A binder for this site must solve two chemical problems at once. The target, a pseudouridine synthase RsuA/RluA-like domain-containing protein from Prymnesiophyceae, presents loops rich in arginine beside a helical surface that mixes nonpolar and polar side chains. A partner has to accommodate the positive charge while fitting closely against the helix. Here the partner is a 121-residue nanobody. Every structure and effect described is computed, not measured.

Target sequence: RALHVDGALLVVDKGAGLLTVPGIGEAKADCLLSRLADAGHPEVGHAAHRLDRDTSGVLALGRTPAAHRSLCVQFQERRASKRYEALVLGWPAEDAGEVDLPIGKVRRPGGAARMRVAAGAAGAEQARPSVSTWRVLERTSLPDSGVGVARVELVPVTGRAHQLRLHMEAIGHPVLGDELHGSDEAAAAAPRLCLHASALTLDHPDGRSGRVTFRSAAPF

Starting nanobody: QVQLQESGGGLVQAGGSLRLSCAASRSLSIFSTMNWYRQPPGMQRELVATIFSNGRIVYADSVKGRFTISRDRARNTVYLQMNSLKPEDTGVYYCNAFRWDDDEDYLEEYWGQGTQVTVSS

Modelled complex:
């Protein structure tokens, strides 16, 4: 769904369950890029940033090579500001905080790698500094169990894969519906991953329109 | 860990042709885009041609119809065929590419060292 279209910039609201770019080993895998080409945007040659498959929300795309490069450089240099909204299991004791825990790969039995918070020297490969901030927006409870649920605003200062999900799990408040990084309880508490990219602020790639913000309300 | 190396530059008379090559140290499939830029003497780098991973190609207006970008996936090489060269095409030509870092949600930019093209009148 398009949120904004001009000569240089396309901004969309990505649905949950859709890859941003094709998966490894499939040149024509169903993803946001292939759907945009089919929907009349073949000028979008590639994405400049990505969201997890199950994460929904705002995603910006360049309609020209210059715009694409501008976006890529902005994300690489952390000049784009991203804000997310999530539902997490439990009530954080504080109203806001920062998670500064490095994230790397851990090789599992059977050879598959998975992103994990690097706890000391325990097998994580190429751990890099990873920082997220969070702020509680609302505290409620699950109707059946009475277990606390918090709506939180999340800001990824760095952009490691699955960073927000990993960081919230690491502080004991996994994102609801997270089947990969959450507890069985958190995964069962919602029918989808409750993580949404609610705002994106960047310098408009046309070089003339200045700094712009695009928003999408969380669908949960 | 990703290296880009340009070759094929040199001195050529106006109206002539050159073919530039950009050899990548990794499979071309890892790149979302590969680009040629040029930097004329005393000026900023400017985009010349782009090839996206899906094969879509875009040229700067100043070179359209004279330059052709192409790729050879088997040799991990991107080419820029430059025909009908003009003195204003003089400059250092750079290969540029973007790839996904395996573990990041953003792309990394890579540049080659550049190759000099001089077009005499």

Residues are numbered sequentially along each chain, without an antibody numbering scheme. Each variant is made from, and compared with, the template, meaning the best design so far. Replacements are always in the nanobody, and target residues are identified as such.

## Variant 1: positions 32 and 52

The model predicts that p.Ser32Lys + p.Phe52Ser greatly lowers affinity. In the template, Ser32 of CDR1 rests against target His46, and Phe52 of CDR2 covers target Gly45 and Pro65. The variant has no reliable docked arrangement. Losing the aromatic ring or adding a long cation could each be responsible, and the pair cannot be separated.

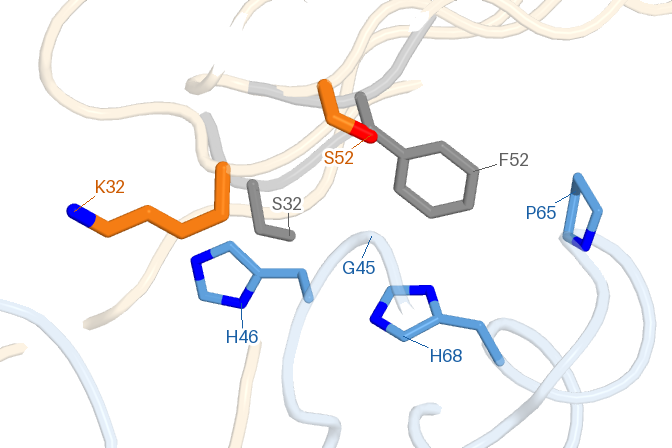
The p.Ser32Lys + p.Phe52Ser sites near target Gly45, His46, Pro65 and His68, with old side chains gray, new ones orange and target residues blue. Only one of the repeated predictions is pictured each time, with dashes for its possible hydrogen bonds; a bond that most other predictions lack is treated as absent in the text.

## Variant 2: position 107

With p.Leu107Val, the predicted interface is about as good as the template's. Leu107 in CDR3 touches target Ala48 and Cys72, whereas the shorter valine reaches only Cys72. Nearby, nanobody Asp102 gains a backbone hydrogen bond to target Arg50, and Asp105 meets target Gly159, which may offset the loss. The template keeps leucine.

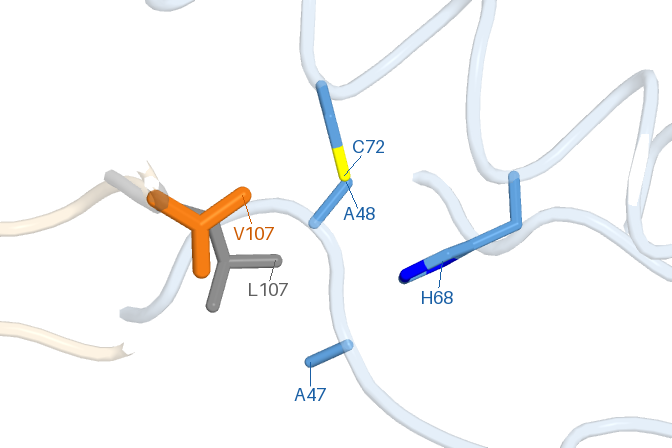
The p.Leu107Val site with target Ala47, Ala48, His68 and Cys72.

## Variant 3: position 109

Owing to p.Glu109Gln, the modelled complex weakens sharply. Glu109 of CDR3 forms a salt bridge with target Arg69, and with glutamine the model cannot place the nanobody with confidence. Since the amide is nearly the same size as the carboxylate, the missing charge is the likely cause.

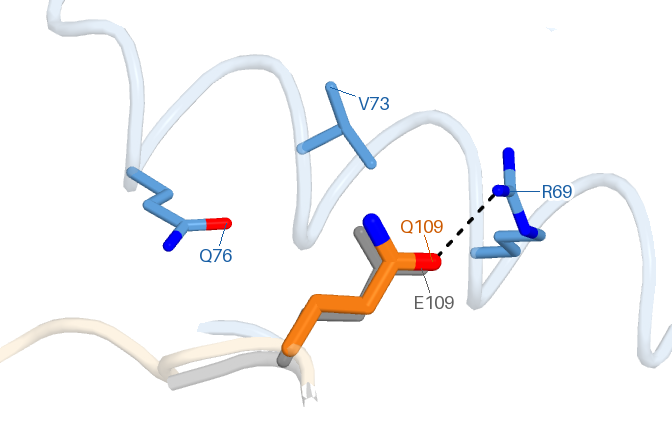
The p.Glu109Gln site with target Arg69, Val73 and Gln76.

## Variant 4: position 50

The p.Thr50Ile variant is expected to bind far worse. Thr50 in CDR2 lies against target Pro65, as do nanobody Leu47, Phe52 and Val58. Isoleucine yields no dependable binding geometry. It exchanges a hydroxyl for an ethyl group, perhaps more bulk than this cluster can hold.

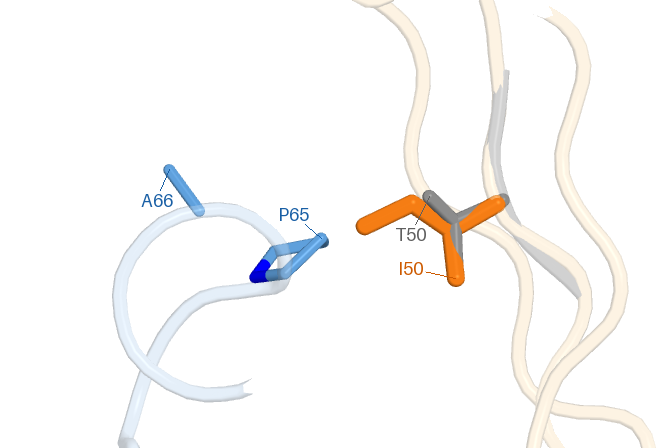
The p.Thr50Ile variant laid onto the template's pose, with target Pro65 and Ala66.

## Variant 5: position 108

According to the model, p.Glu108Arg probably raises affinity. Glu108 in CDR3 only grazes target Gln76. The arginine lies near target Arg128, a like-charge pairing that should be unfavorable, so its own contacts do not explain the gain. The benefit may be indirect, since nanobody Trp100 acquires a hydrogen bond to target His46. This variant becomes the template.

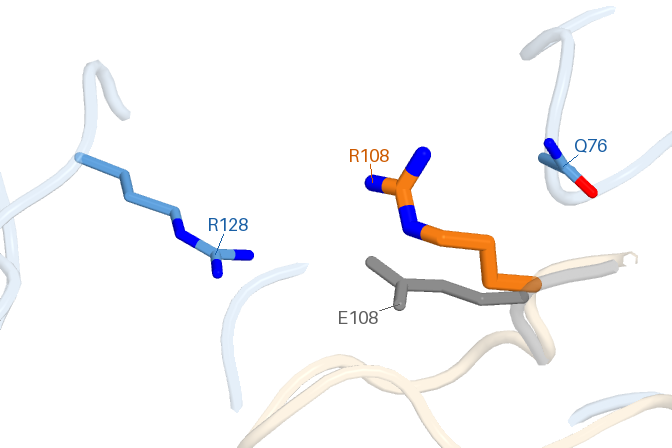
The p.Glu108Arg site with target Gln76 and Arg128.

## Variant 6: position 105

For p.Asp105Val, the computed interface is roughly equal to the template's. Asp105 in CDR3 makes backbone-to-backbone hydrogen bonds with target Arg50 and Gly159. Its carboxylate pairs with Arg50 but also lies near target Asp52. Valine keeps the backbone bonds and packs against both Arg50 and Gly159, while nanobody Tyr106 trades target Gln76 for His49. Giving up an attraction and a repulsion together plausibly costs little. The template is unchanged.

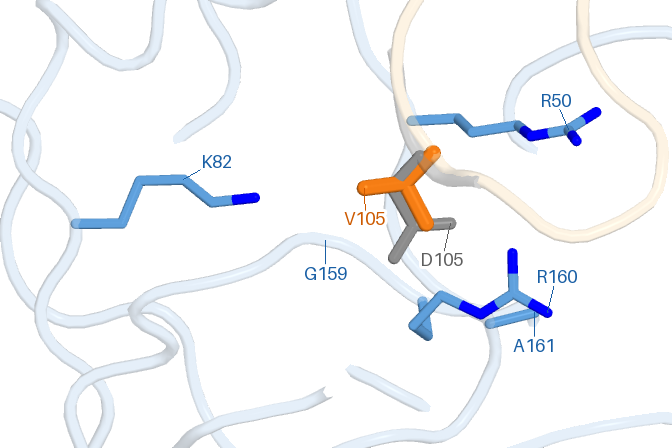
The p.Asp105Val site with target Arg50, Lys82, Gly159, Arg160 and Ala161.

## Variant 7: position 33

As a result of p.Thr33Leu, the predicted complex becomes much weaker. Thr33 of CDR1 scarcely reaches target His68. Leucine packs against it, but nanobody Phe52 loses its own contact with His68, and the bond from Trp100 to target His46 disappears. The longer side chain seems to make its contact at its neighbors' expense.

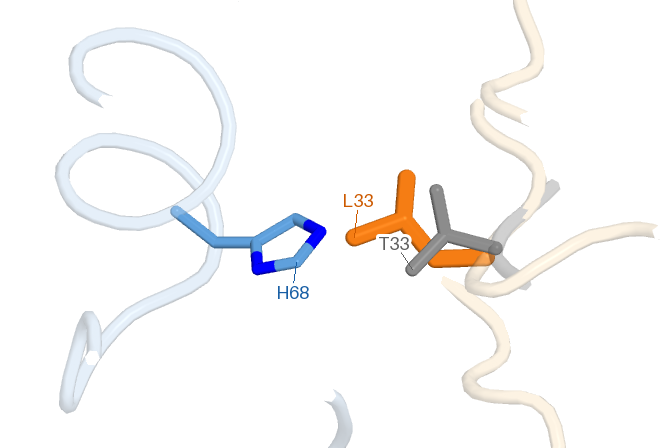
The p.Thr33Leu site with target His68.

## Variant 8: position 109

The p.Glu109Ile variant is predicted to bind much more poorly. In the present template, Glu109 has both its salt bridge to target Arg69 and a backbone hydrogen bond to target Gln76. Isoleucine cannot form an ion pair and, like glutamine, leaves the docking uncertain.

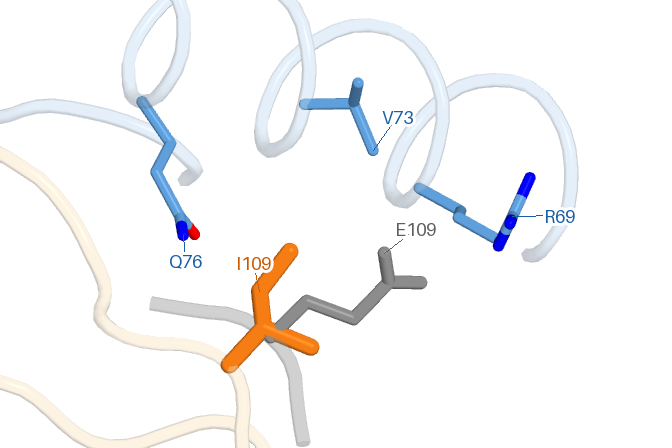
The p.Glu109Ile site with target Arg69, Val73 and Gln76.

## Variant 9: position 33

In the model, p.Thr33Val probably improves affinity. Valine keeps threonine's branched shape but carries a methyl in place of the hydroxyl, and the marginal touch on target His68 becomes a packing contact. Unlike leucine, it costs no neighboring contacts, which suggests that the position suits a nonpolar group provided it is compact. The new template carries Val33 and Arg108.

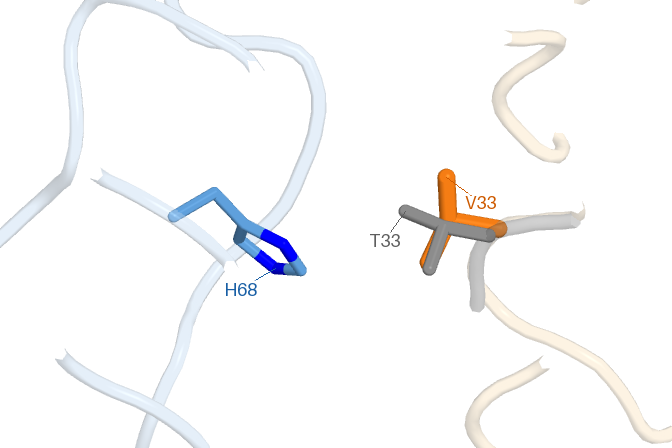
The p.Thr33Val site with target His68.

## Variant 10: position 98

With p.Phe98Ile, the predicted interface is far poorer than the template's. Both side chains at this CDR3 position touch target Arg69 and Cys72. Elsewhere, nanobody Asp103 stops packing on target Arg160, while Asp102, Asp105 and Glu109 gain contacts. These shifts do not readily explain so large a loss. A flat ring may simply cover the helix better than a branched chain.

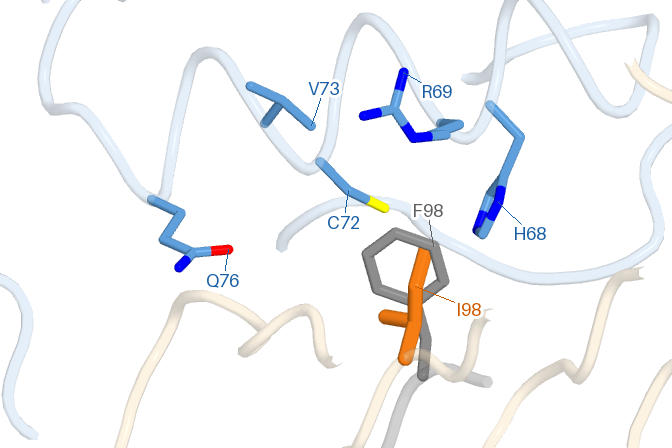
The p.Phe98Ile site with target His68, Arg69, Cys72, Val73 and Gln76.

## Variant 11: position 104

After p.Glu104Asp, the modelled complex holds about as firmly as before. Though one methylene shorter, aspartate preserves this CDR3 residue's salt bridges to target Arg128 and Arg160 and its backbone hydrogen bond to target Arg50. The flexible arginines can presumably adjust to either length. Glutamate stays in the template.

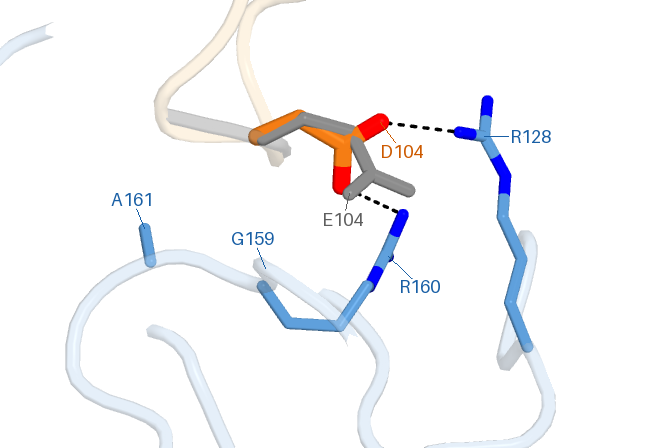
The p.Glu104Asp site with target Arg128, Gly159, Arg160 and Ala161.

## Variant 12: position 52

The p.Phe52His variant is expected to bind far less well. Phe52 now spans target Gly45, His46, Pro65 and His68, but histidine retains only Gly45. The hydrogen bond from nanobody Trp100 to His46 is also lost. A smaller, more polar ring appears unable to bridge the target's loop and helix, consistent with the earlier variant containing Ser52.

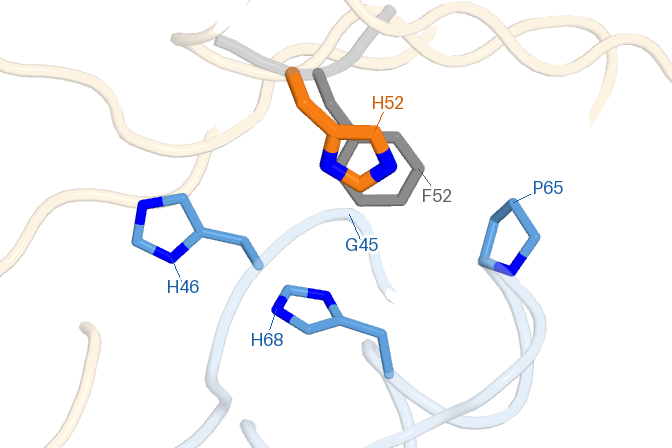
The p.Phe52His site with target Gly45, His46, Pro65 and His68.

## Variant 13: position 109

The model indicates that p.Glu109Tyr severely reduces affinity. Tyrosine could in principle stack against target Arg69, yet no trustworthy pose emerges once the glutamate salt bridge is gone. An amide, an aliphatic chain and an aromatic ring all fare alike here, pointing to a need for negative charge.

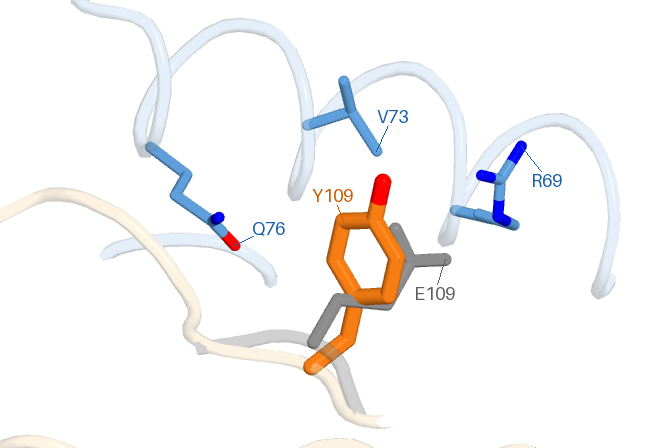
The p.Glu109Tyr variant laid onto the template's pose, with target Arg69, Val73 and Gln76.

## Variant 14: positions 104 and 105

For p.Glu104Arg + p.Asp105Met, the predicted interface is on a par with the template's. Arg104 turns the salt bridges with target Arg128 and Arg160 into like-charge encounters. Met105 gives up the ion pair with target Arg50, escapes target Asp52, and packs on target Arg50, Leu51 and Ala161. Both positions keep their backbone hydrogen bonds, and nanobody Arg108 is no longer close to Arg128. The backbone may matter more than charge here, or the two replacements may offset each other. Neither is carried forward.

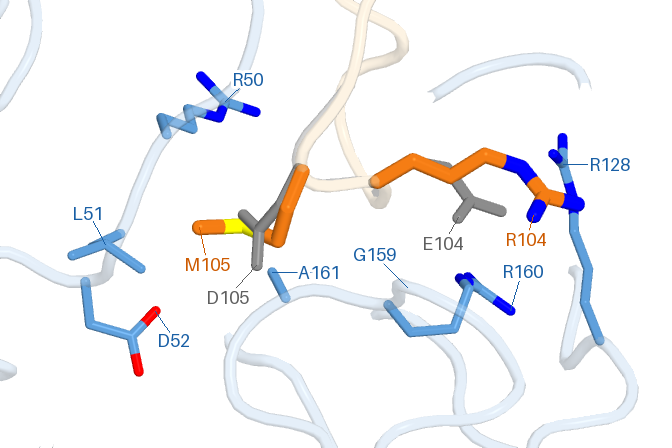
The p.Glu104Arg + p.Asp105Met sites with target Arg50, Leu51, Asp52, Arg128, Gly159, Arg160 and Ala161.

## Variant 15: position 54

With p.Asn54Arg, the computed complex is about as stable as before. Asn54 in CDR2 only brushes target Gly45, while the longer arginine reaches target Leu33 and His46. Nanobody Trp100 loses its hydrogen bond to His46, so gain and loss may cancel. The template retains asparagine.

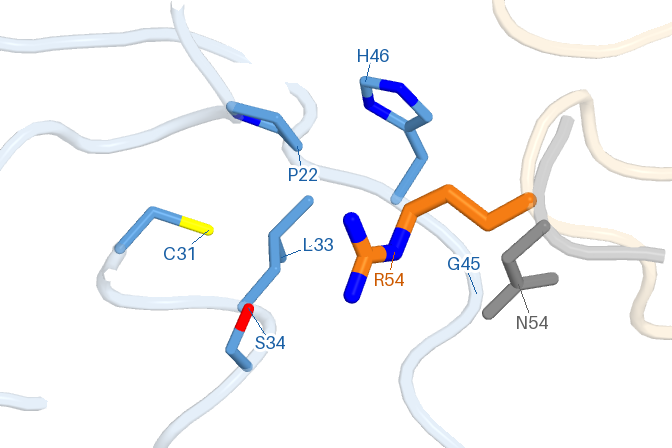
The p.Asn54Arg site with target Pro22, Cys31, Leu33, Ser34, Gly45 and His46.

## Variant 16: positions 32 and 105

The p.Ser32Val + p.Asp105Val variant is predicted to bind better. Val32 meets target His46 as serine did, but with more nonpolar surface. Val105 again keeps the backbone bonds to target Arg50 and Gly159, packs against both, and sheds aspartate's attraction and repulsion. The gain comes despite loss of the bond from nanobody Trp100 to His46. Val105 alone was neutral on an earlier template, which hints at a role for Val32, but Val32 is never tested alone. Both are carried forward.

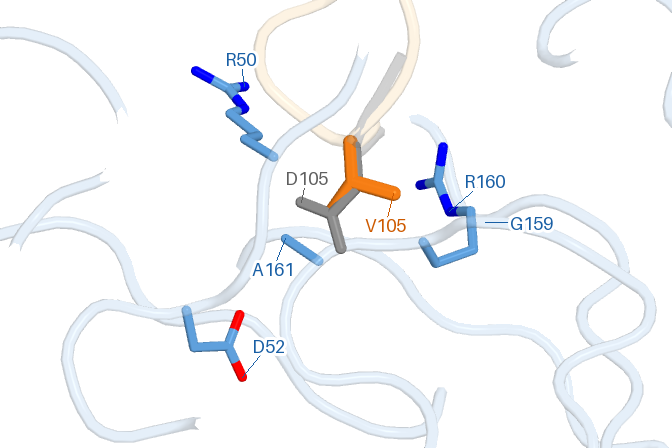
The p.Asp105Val site with target Arg50, Asp52, Gly159, Arg160 and Ala161.

## The resulting design

The best design overall is p.Ser32Val + p.Thr33Val + p.Asp105Val + p.Glu108Arg. It is predicted to bind far better than the starting nanobody, with a confidently modelled interface.

Final nanobody: QVQLQESGGGLVQAGGSLRLSCAASRSLSIFVVMNWYRQPPGMQRELVATIFSNGRIVYADSVKGRFTISRDRARNTVYLQMNSLKPEDTGVYYCNAFRWDDDEVYLREYWGQGTQVTVSS

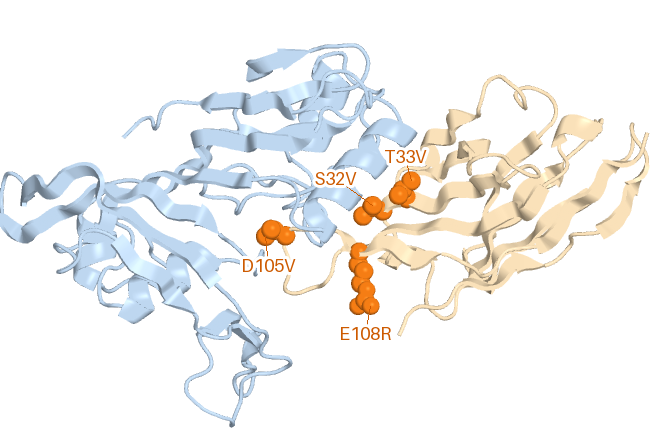
The whole final complex, with the target pale blue, the nanobody pale orange and side chains that differ from the start as orange spheres.

## What the target asks of a binder

On the target's helix, the predictions favor glutamate at nanobody position 109 to pair with Arg69, phenylalanine at 98 over Arg69, Cys72 and Val73, and phenylalanine at 52 to span Pro65, His68 and the adjoining loop. They also favor small side chains nearby: threonine at 50 and valine at 33, with valine at 32 supported only in combination.

Against the target's basic loops, the predictions favor preserving the CDR3 backbone bonds to Arg50, Gly159 and Ala161. Nanobody Trp100 packs broadly on target Val21, His46, Ala47, His49 and Arg50, Asp101 pairs with target Arg128, and Asp103 with target Lys105 and Arg160, although none of these three nanobody residues is varied. Positions 54, 104, 105 and 107 tolerate the replacements tried, and arginine is preferred to glutamate at 108 for reasons that remain unclear.

The changes to avoid, on these predictions, are removing the charge at 109, exchanging the phenylalanine at 52 or 98 for a smaller side chain, and adding bulk at 33 or 50.